# Changing a Minibinder at Its Interface with a Sulfurase

The target was a sulfurase from an Actinomycetes bacterium, possibly a single domain of it: MPGRVEVLMVSLESGDEPTILESVEAITGRGLAGDRYLLDEPGPHSGDNITLIEREAYEHLAAEGLAVEEPLLRRNLVVTGIDLNDLVGRDFMIGPVQCRGSELCHPCHYIESLTHPGVLKALVMRGGLRAEIVSGGIINVGDEIVPSPTTRPPIA

The starting design was a minibinder of 91 residues: MSRERRLEKAEAFGDQIHVLLGSPDASPEELKRVLRHIREAYERNPEDATDESIEIMKKAYNRAVREFEVSPEKRRLAEEFFRELERKYRR

A model of the two together, with the target as the first chain:
Amino acid sequence: MPGRVEVLMVSLESGDEPTILESVEAITGRGLAGDRYLLDEPGPHSGDNITLIEREAYEHLAAEGLAVEEPLLRRNLVVTGIDLNDLVGRDFMIGPVQCRGSELCHPCHYIESLTHPGVLKALVMRGGLRAEIVSGGIINVGDEIVPSPTTRPPIA
Amino acid sequence: MSRERRLEKAEAFGDQIHVLLGSPDASPEELKRVLRHIREAYERNPEDATDESIEIMKKAYNRAVREFEVSPEKRRLAEEFFRELERKYRR
């Protein structure tokens, strides 16, 4: 079964509470409309255009007694039913939007200081994925997330 | 990647190494997986593997070894990882 977008959120300025949306424009090479990380133009940082995290990571935290509310980690997309770690270096679709996984998101001690002792360890390899928007479009809550078919990583 | 973002990345990698070395219930296999992903991240973006970045991660390793009883297998994996990084990126 394909993965699914469960929550969309953006933050307009540093420190703002994230705004939960039903849909968002994904802009090729730049990021999400209304998000503070939106680039003025595509460039070396386009691999940071969007961030995703599995809802299963939050379920794991809760099972460890370390429950955290989803907006606190400030990922743009909360998704289910897909292994984001497998998408590093790989093309995938979010609804009509084509993305390429760039690298894993890294939990840090700052996030642990805002939550519970032990969250940093619990999120190792569960912190989410950063991705580039290769071809933009509109992302909606409920859109499918599908890895592109490939048997080998692309050669640069 | 700006210097600031590059250093934040190295700090996060160091934090991951530190926590896995200090957690008795984290297996050597978990450490090996994380080290592989760090290695691959620098292979994709070798300009990020500066002396400053490597030193940040080594300091995190050294803190863990001072603070915890790190298993011989985990110590060996981490030391091999740092030797590989230094050989490949520090000249």

The binder's first two helices lay against a site combining charged residues (target D48, E103, K121 and R130), a loop running from target H106 toward H109, and nonpolar side chains (target L104, V124 and M125). All structures and binding outcomes here are computed, with no affinity measurements behind them.

Every change was made in the binder. Each candidate was compared with the reference, the best design so far, and replaced it only if predicted binding was stronger.

## A12Y and V19D

Combining A12Y and V19D weakened predicted binding. In helix 1, A12 had rested against target H106 and V19 against target K121. The candidate could not be placed reliably. Tyrosine may have crowded the loop, or aspartate may have spoiled a nonpolar contact.

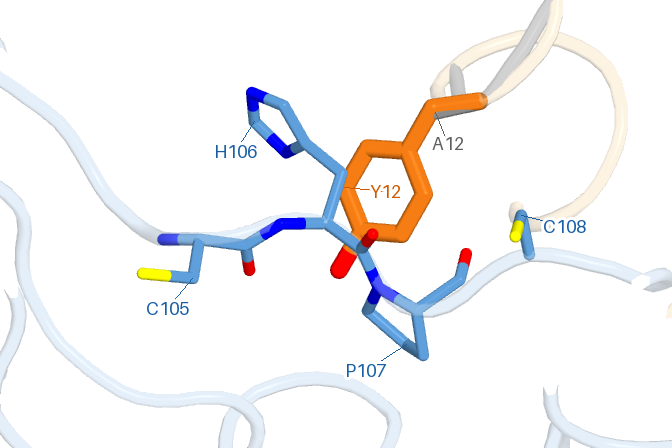
A12Y is overlaid on the reference pose near target H106 and P107, with the old side chain gray, the new one orange and target residues blue. Throughout, dashed lines are the polar contacts of just the one model drawn; the text counts only contacts that most of the models share.

## R5K and V19I

R5K with V19I gave a predicted loss. R5, in helix 1, had formed a salt bridge with target D48, close to the like-charged target R130. Lysine kept the charge and isoleucine stayed nonpolar, yet the pose became uncertain, leaving the cause unclear.

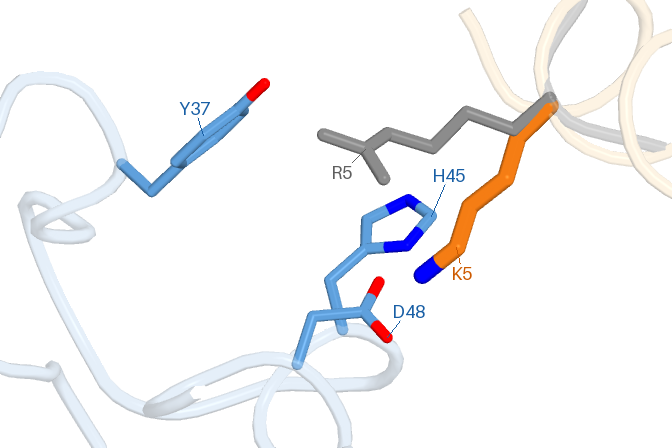
R5K is overlaid on the reference pose beside target Y37, H45 and D48.

## D25L and R44W

Predicted binding was weaker with D25L and R44W. Loop residue D25 had paired with target K121, while R44 in helix 2 had hydrogen-bonded to the backbone of target S102. No dependable pose emerged, perhaps because hydrophobic side chains suited these polar partners poorly.

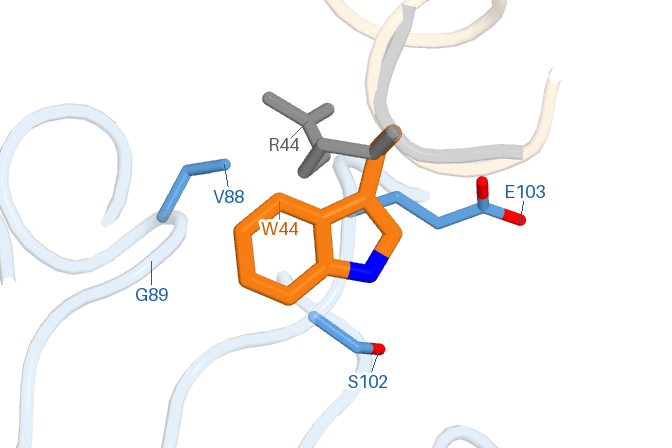
R44W is overlaid on the reference pose near target V88, S102 and E103.

## K9L and L20I

K9L and L20I together brought a predicted loss. In helix 1, K9 had formed a salt bridge with target E103, and L20 had leaned on target V124. Leucine cannot form that bridge, and isoleucine branches closer to the backbone. With the pose unresolved, either could have been responsible.

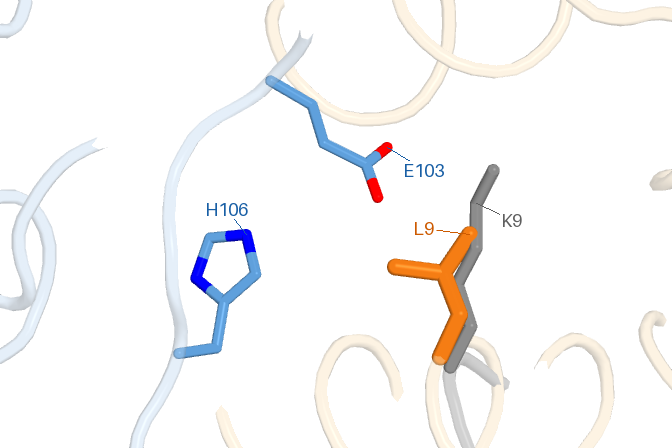
K9L is shown with target E103 and H106.

## D48R

D48R strengthened predicted binding and became the reference. The binder's D48, in a loop, had made no lasting target contact, whereas arginine formed a salt bridge with target E103. That bridge plausibly explained the gain, even though binder K9 now sat near the like-charged target R130.

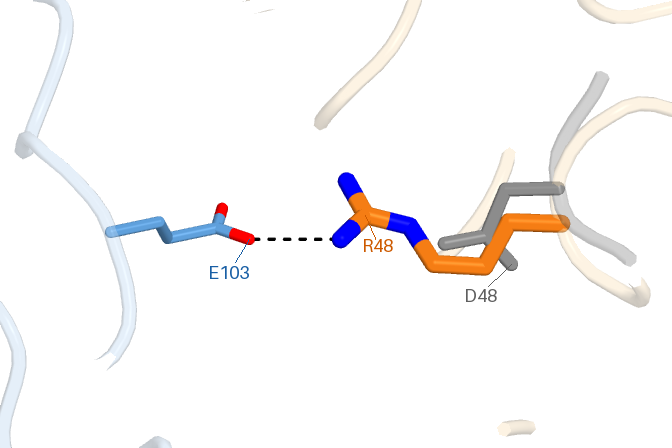
D48R is shown with target E103.

## L20F and D25T

Predicted binding was much weaker with L20F and D25T, and the model could not settle on a placement. Binder D25 had no persistent contact in this reference, while L20 still met target V124. A bulky ring may have fitted poorly there, although threonine could also have disturbed the binder's loop.

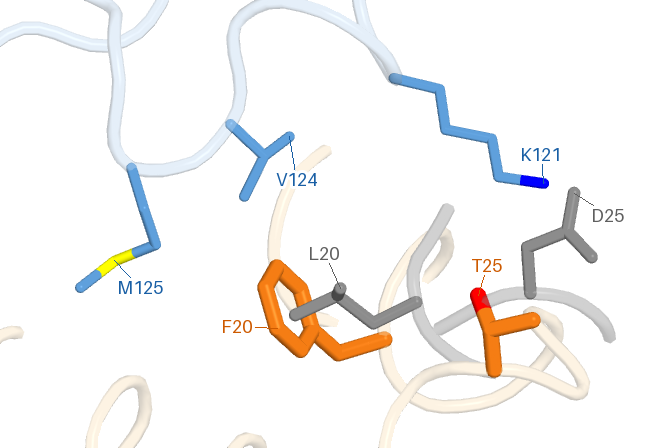
L20F and D25T are shown with target K121, V124 and M125.

## F13L and Q16S

F13L with Q16S left predicted binding about the same, so the reference stayed. In helix 1, leucine preserved phenylalanine's contact with target H106. Q16 had met H106 and hydrogen-bonded to the backbone of target P107, but serine only grazed them. Binder R5 also lost contact with target H45. Neither original side chain appeared essential.

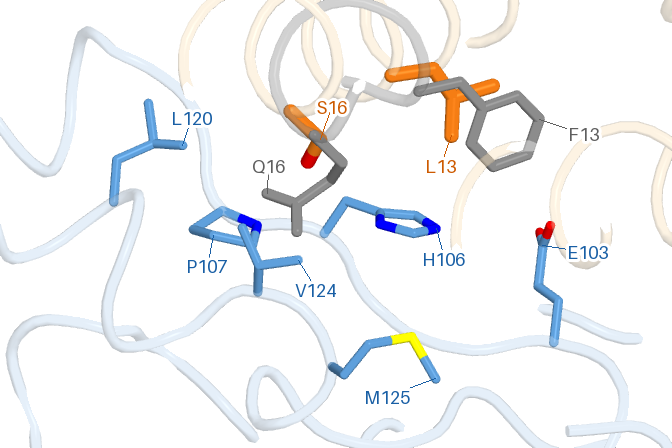
Q16S and F13L are shown with target H106, P107 and surrounding residues.

## S23G

S23G made little difference to predicted binding and was not kept. Glycine gave up this loop position's contact with target K121, and binder R5 again lost target H45, suggesting that both contacts contributed little.

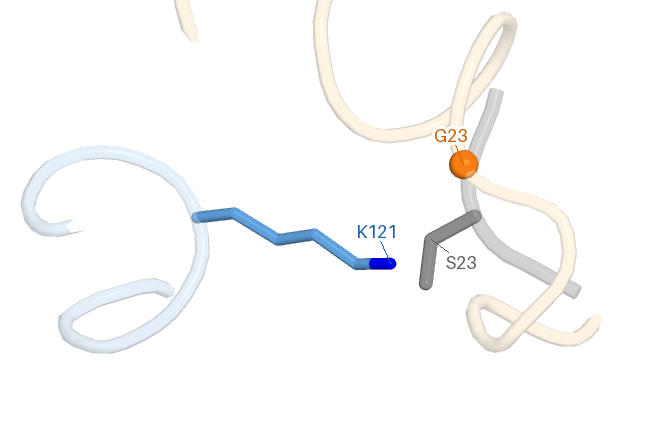
S23G is shown with target K121.

## L20I and R48E

A large predicted loss followed L20I and R48E, and no trustworthy pose remained. Glutamate put a negative charge where arginine had paired with target E103. Repulsion would fit the earlier benefit of replacing aspartate here, but reshaping the contact with target V124 may also have hurt.

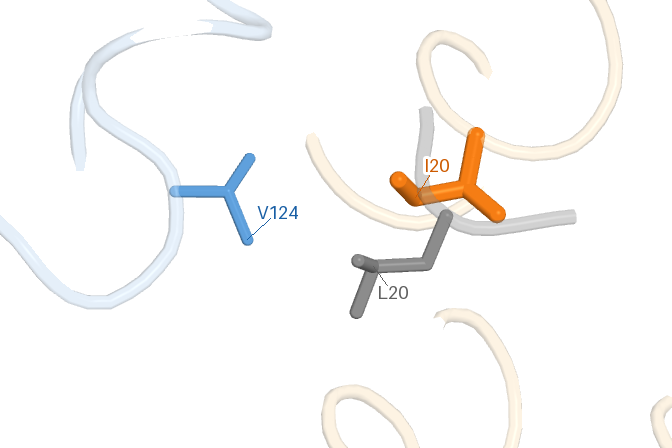
L20I is shown with target V124.

## R33E and H37R

R33E and H37R gave a predicted gain and were carried forward. In helix 2, R33 had only brushed target M125, while glutamate settled against it. H37 had touched target L104 and hydrogen-bonded to target H106. Arginine kept L104, added M125 and hydrogen-bonded to the backbone of target N85 instead. Its long chain and polar tip seemed to suit this mixed surface, though neither change was tested alone.

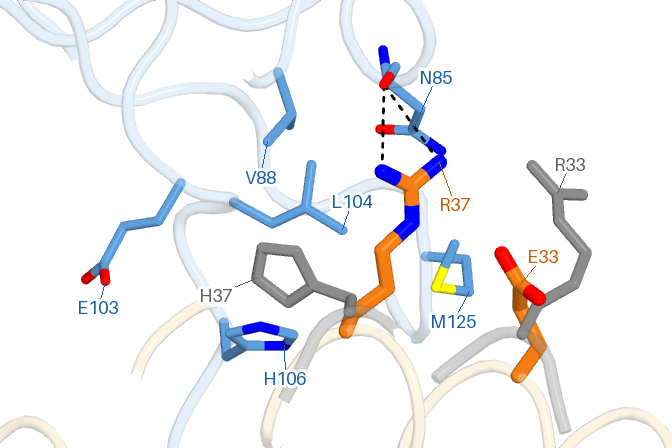
H37R and R33E are shown with target N85, L104, H106 and M125.

## A12H and V19E

With A12H and V19E, predicted binding became far weaker. Binder A12 had lain against target H106, and V19 against target L120 and K121. The pose was unreliable, as with A12Y and V19D. Both candidates put a ring at position 12 and an acid at 19, so crowding and lost nonpolar contact could not be told apart.

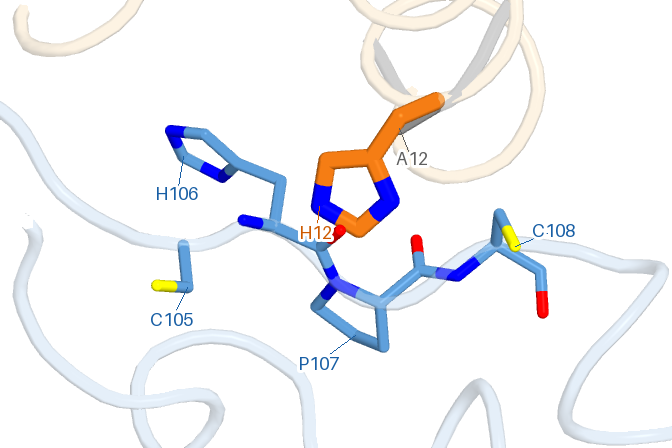
A12H is overlaid on the reference pose near target H106 and P107.

## F13E and Q16N

Predicted binding was stronger with F13E and Q16N, which entered the reference. Both positions gave up contact with target H106. Asparagine kept contact with target P107 and hydrogen-bonded to its backbone, and binder R37 gained contact with target N85. Glutamate, however, lay near the like-charged target E103. The shorter amide may have fitted the loop well, but the contacts did not explain any benefit from glutamate.

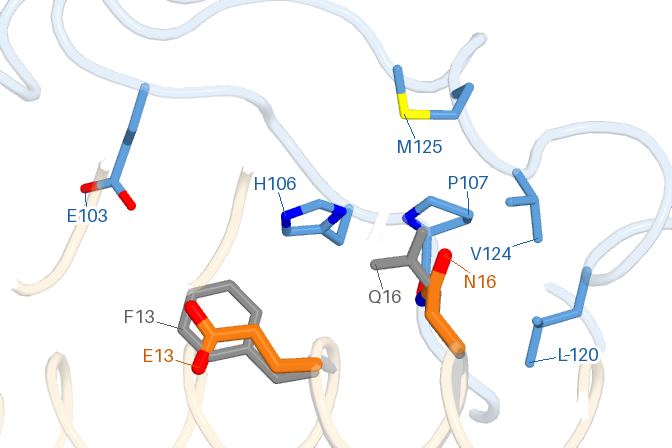
Q16N and F13E are shown with target E103, H106 and P107.

## D15Y and E30Q

D15Y with E30Q produced a large predicted loss and an uncertain placement. In helix 1, D15 had nestled against target C108 and H109, hydrogen-bonding to the H109 backbone. E30, in helix 2, had only skimmed target K121. Replacing the compact hydrogen-bond acceptor with a large ring seemed the likelier cause, although E30Q also removed a charge.

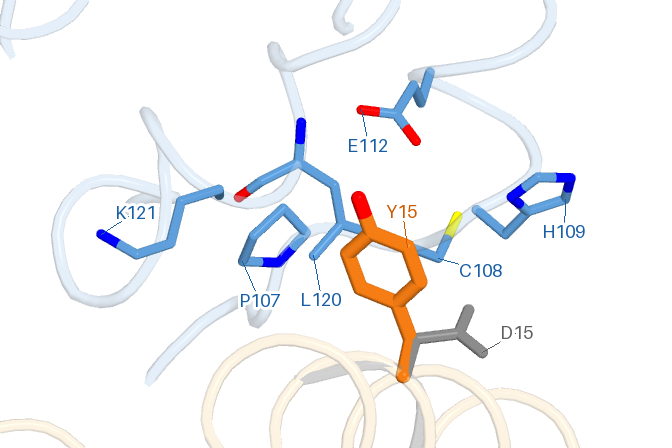
D15Y is overlaid on the reference pose near target C108 and H109.

## H18Y and A26S

H18Y and A26S made predicted binding much weaker. Neither side chain at position 18, in helix 1, held a target contact. Serine lost loop residue A26's faint touch on target K121, and binder R37 lost its side contact with target N85. These small differences did not explain so large a loss.

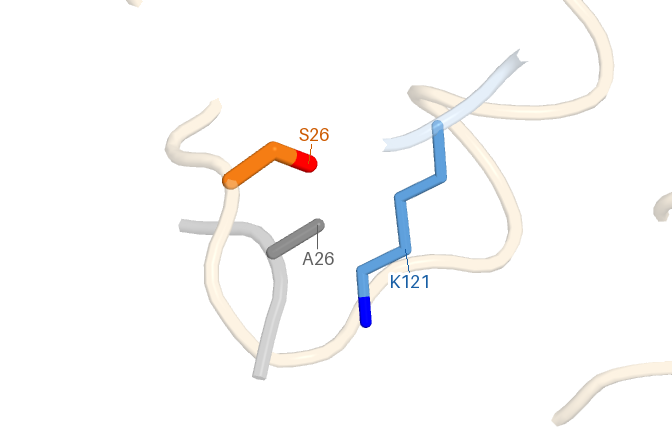
A26S is shown with target K121.

## A26S and E40Q

Pairing A26S with E40Q yielded a predicted gain, and both were kept. Serine brushed target K121, as alanine had. In helix 2, E40 had lacked a lasting contact, while glutamine just reached target V88. Binder R44 gained a hydrogen bond to the backbone of target G101, perhaps helped by the removal of a neighbouring charge. Neither change could be credited alone, but the result pointed toward H18Y as the previous candidate's problem.

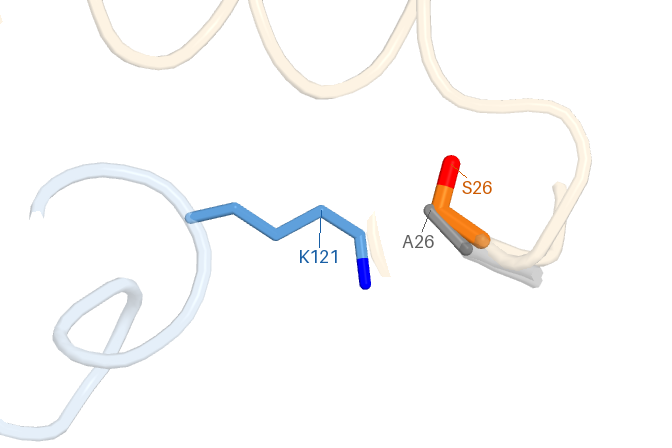
A26S is shown beside target K121.

## M1I and E13D

M1I with E13D sharply weakened predicted binding. The binder's terminal M1 had rested on target H45, and E13 had sat near target E103. The pose became unreliable. Isoleucine may have reached H45 less well, or aspartate, a poorer helix former, may have unsettled helix 1.

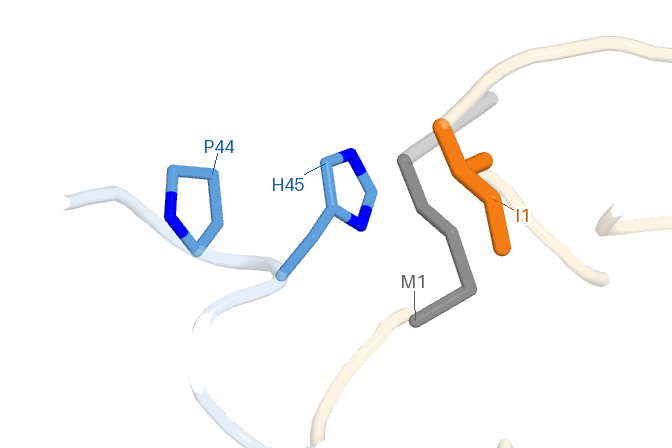
M1I is shown with target P44 and H45.

## The final design

The best design carried F13E, Q16N, A26S, R33E, H37R, E40Q and D48R: MSRERRLEKAEAEGDNIHVLLGSPDSSPEELKEVLRRIRQAYERNPERATDESIEIMKKAYNRAVREFEVSPEKRRLAEEFFRELERKYRR

Its predicted binding was far stronger than the starting design's, and its interface was modelled with confidence.

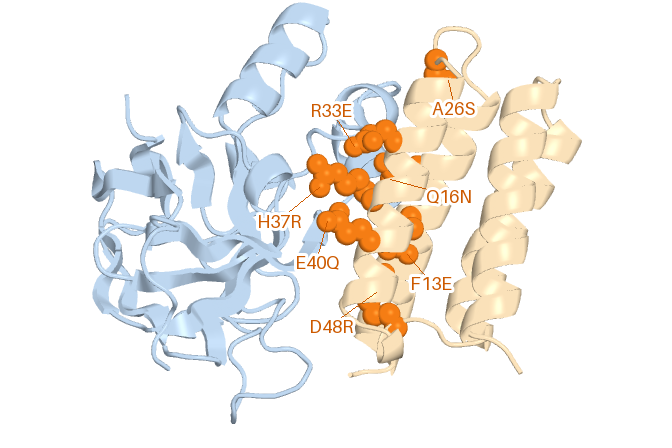
The final complex shows the target in pale blue, the binder in pale orange and the changed side chains as orange spheres.

## What this target wants from a binder

The predictions favored positive side chains facing the target's acids: binder R5 and K9 at target D48, and binder K9 and R48 at target E103. Only R48 had support from a change made alone.

They also favored polar groups able to reach the target's backbone. Binder D15 bonded to H109, N16 to P107, R37 to N85, and R44 to G101 and S102. Between these, small or medium nonpolar residues fitted: binder A12 at target H106, V19 at L120 and K121, L20 at V124, and V34 at M125, which binder E33 and R37 also covered. Positions 13 and 23 accepted different side chains.

The predictions argued against an acid at binder position 19 or 48, rings at 12, 15, 18, 20 or 44, and removing the charge at 9. Most of these warnings came from paired changes with uncertain poses, so they apply more firmly to the combinations than to any single residue.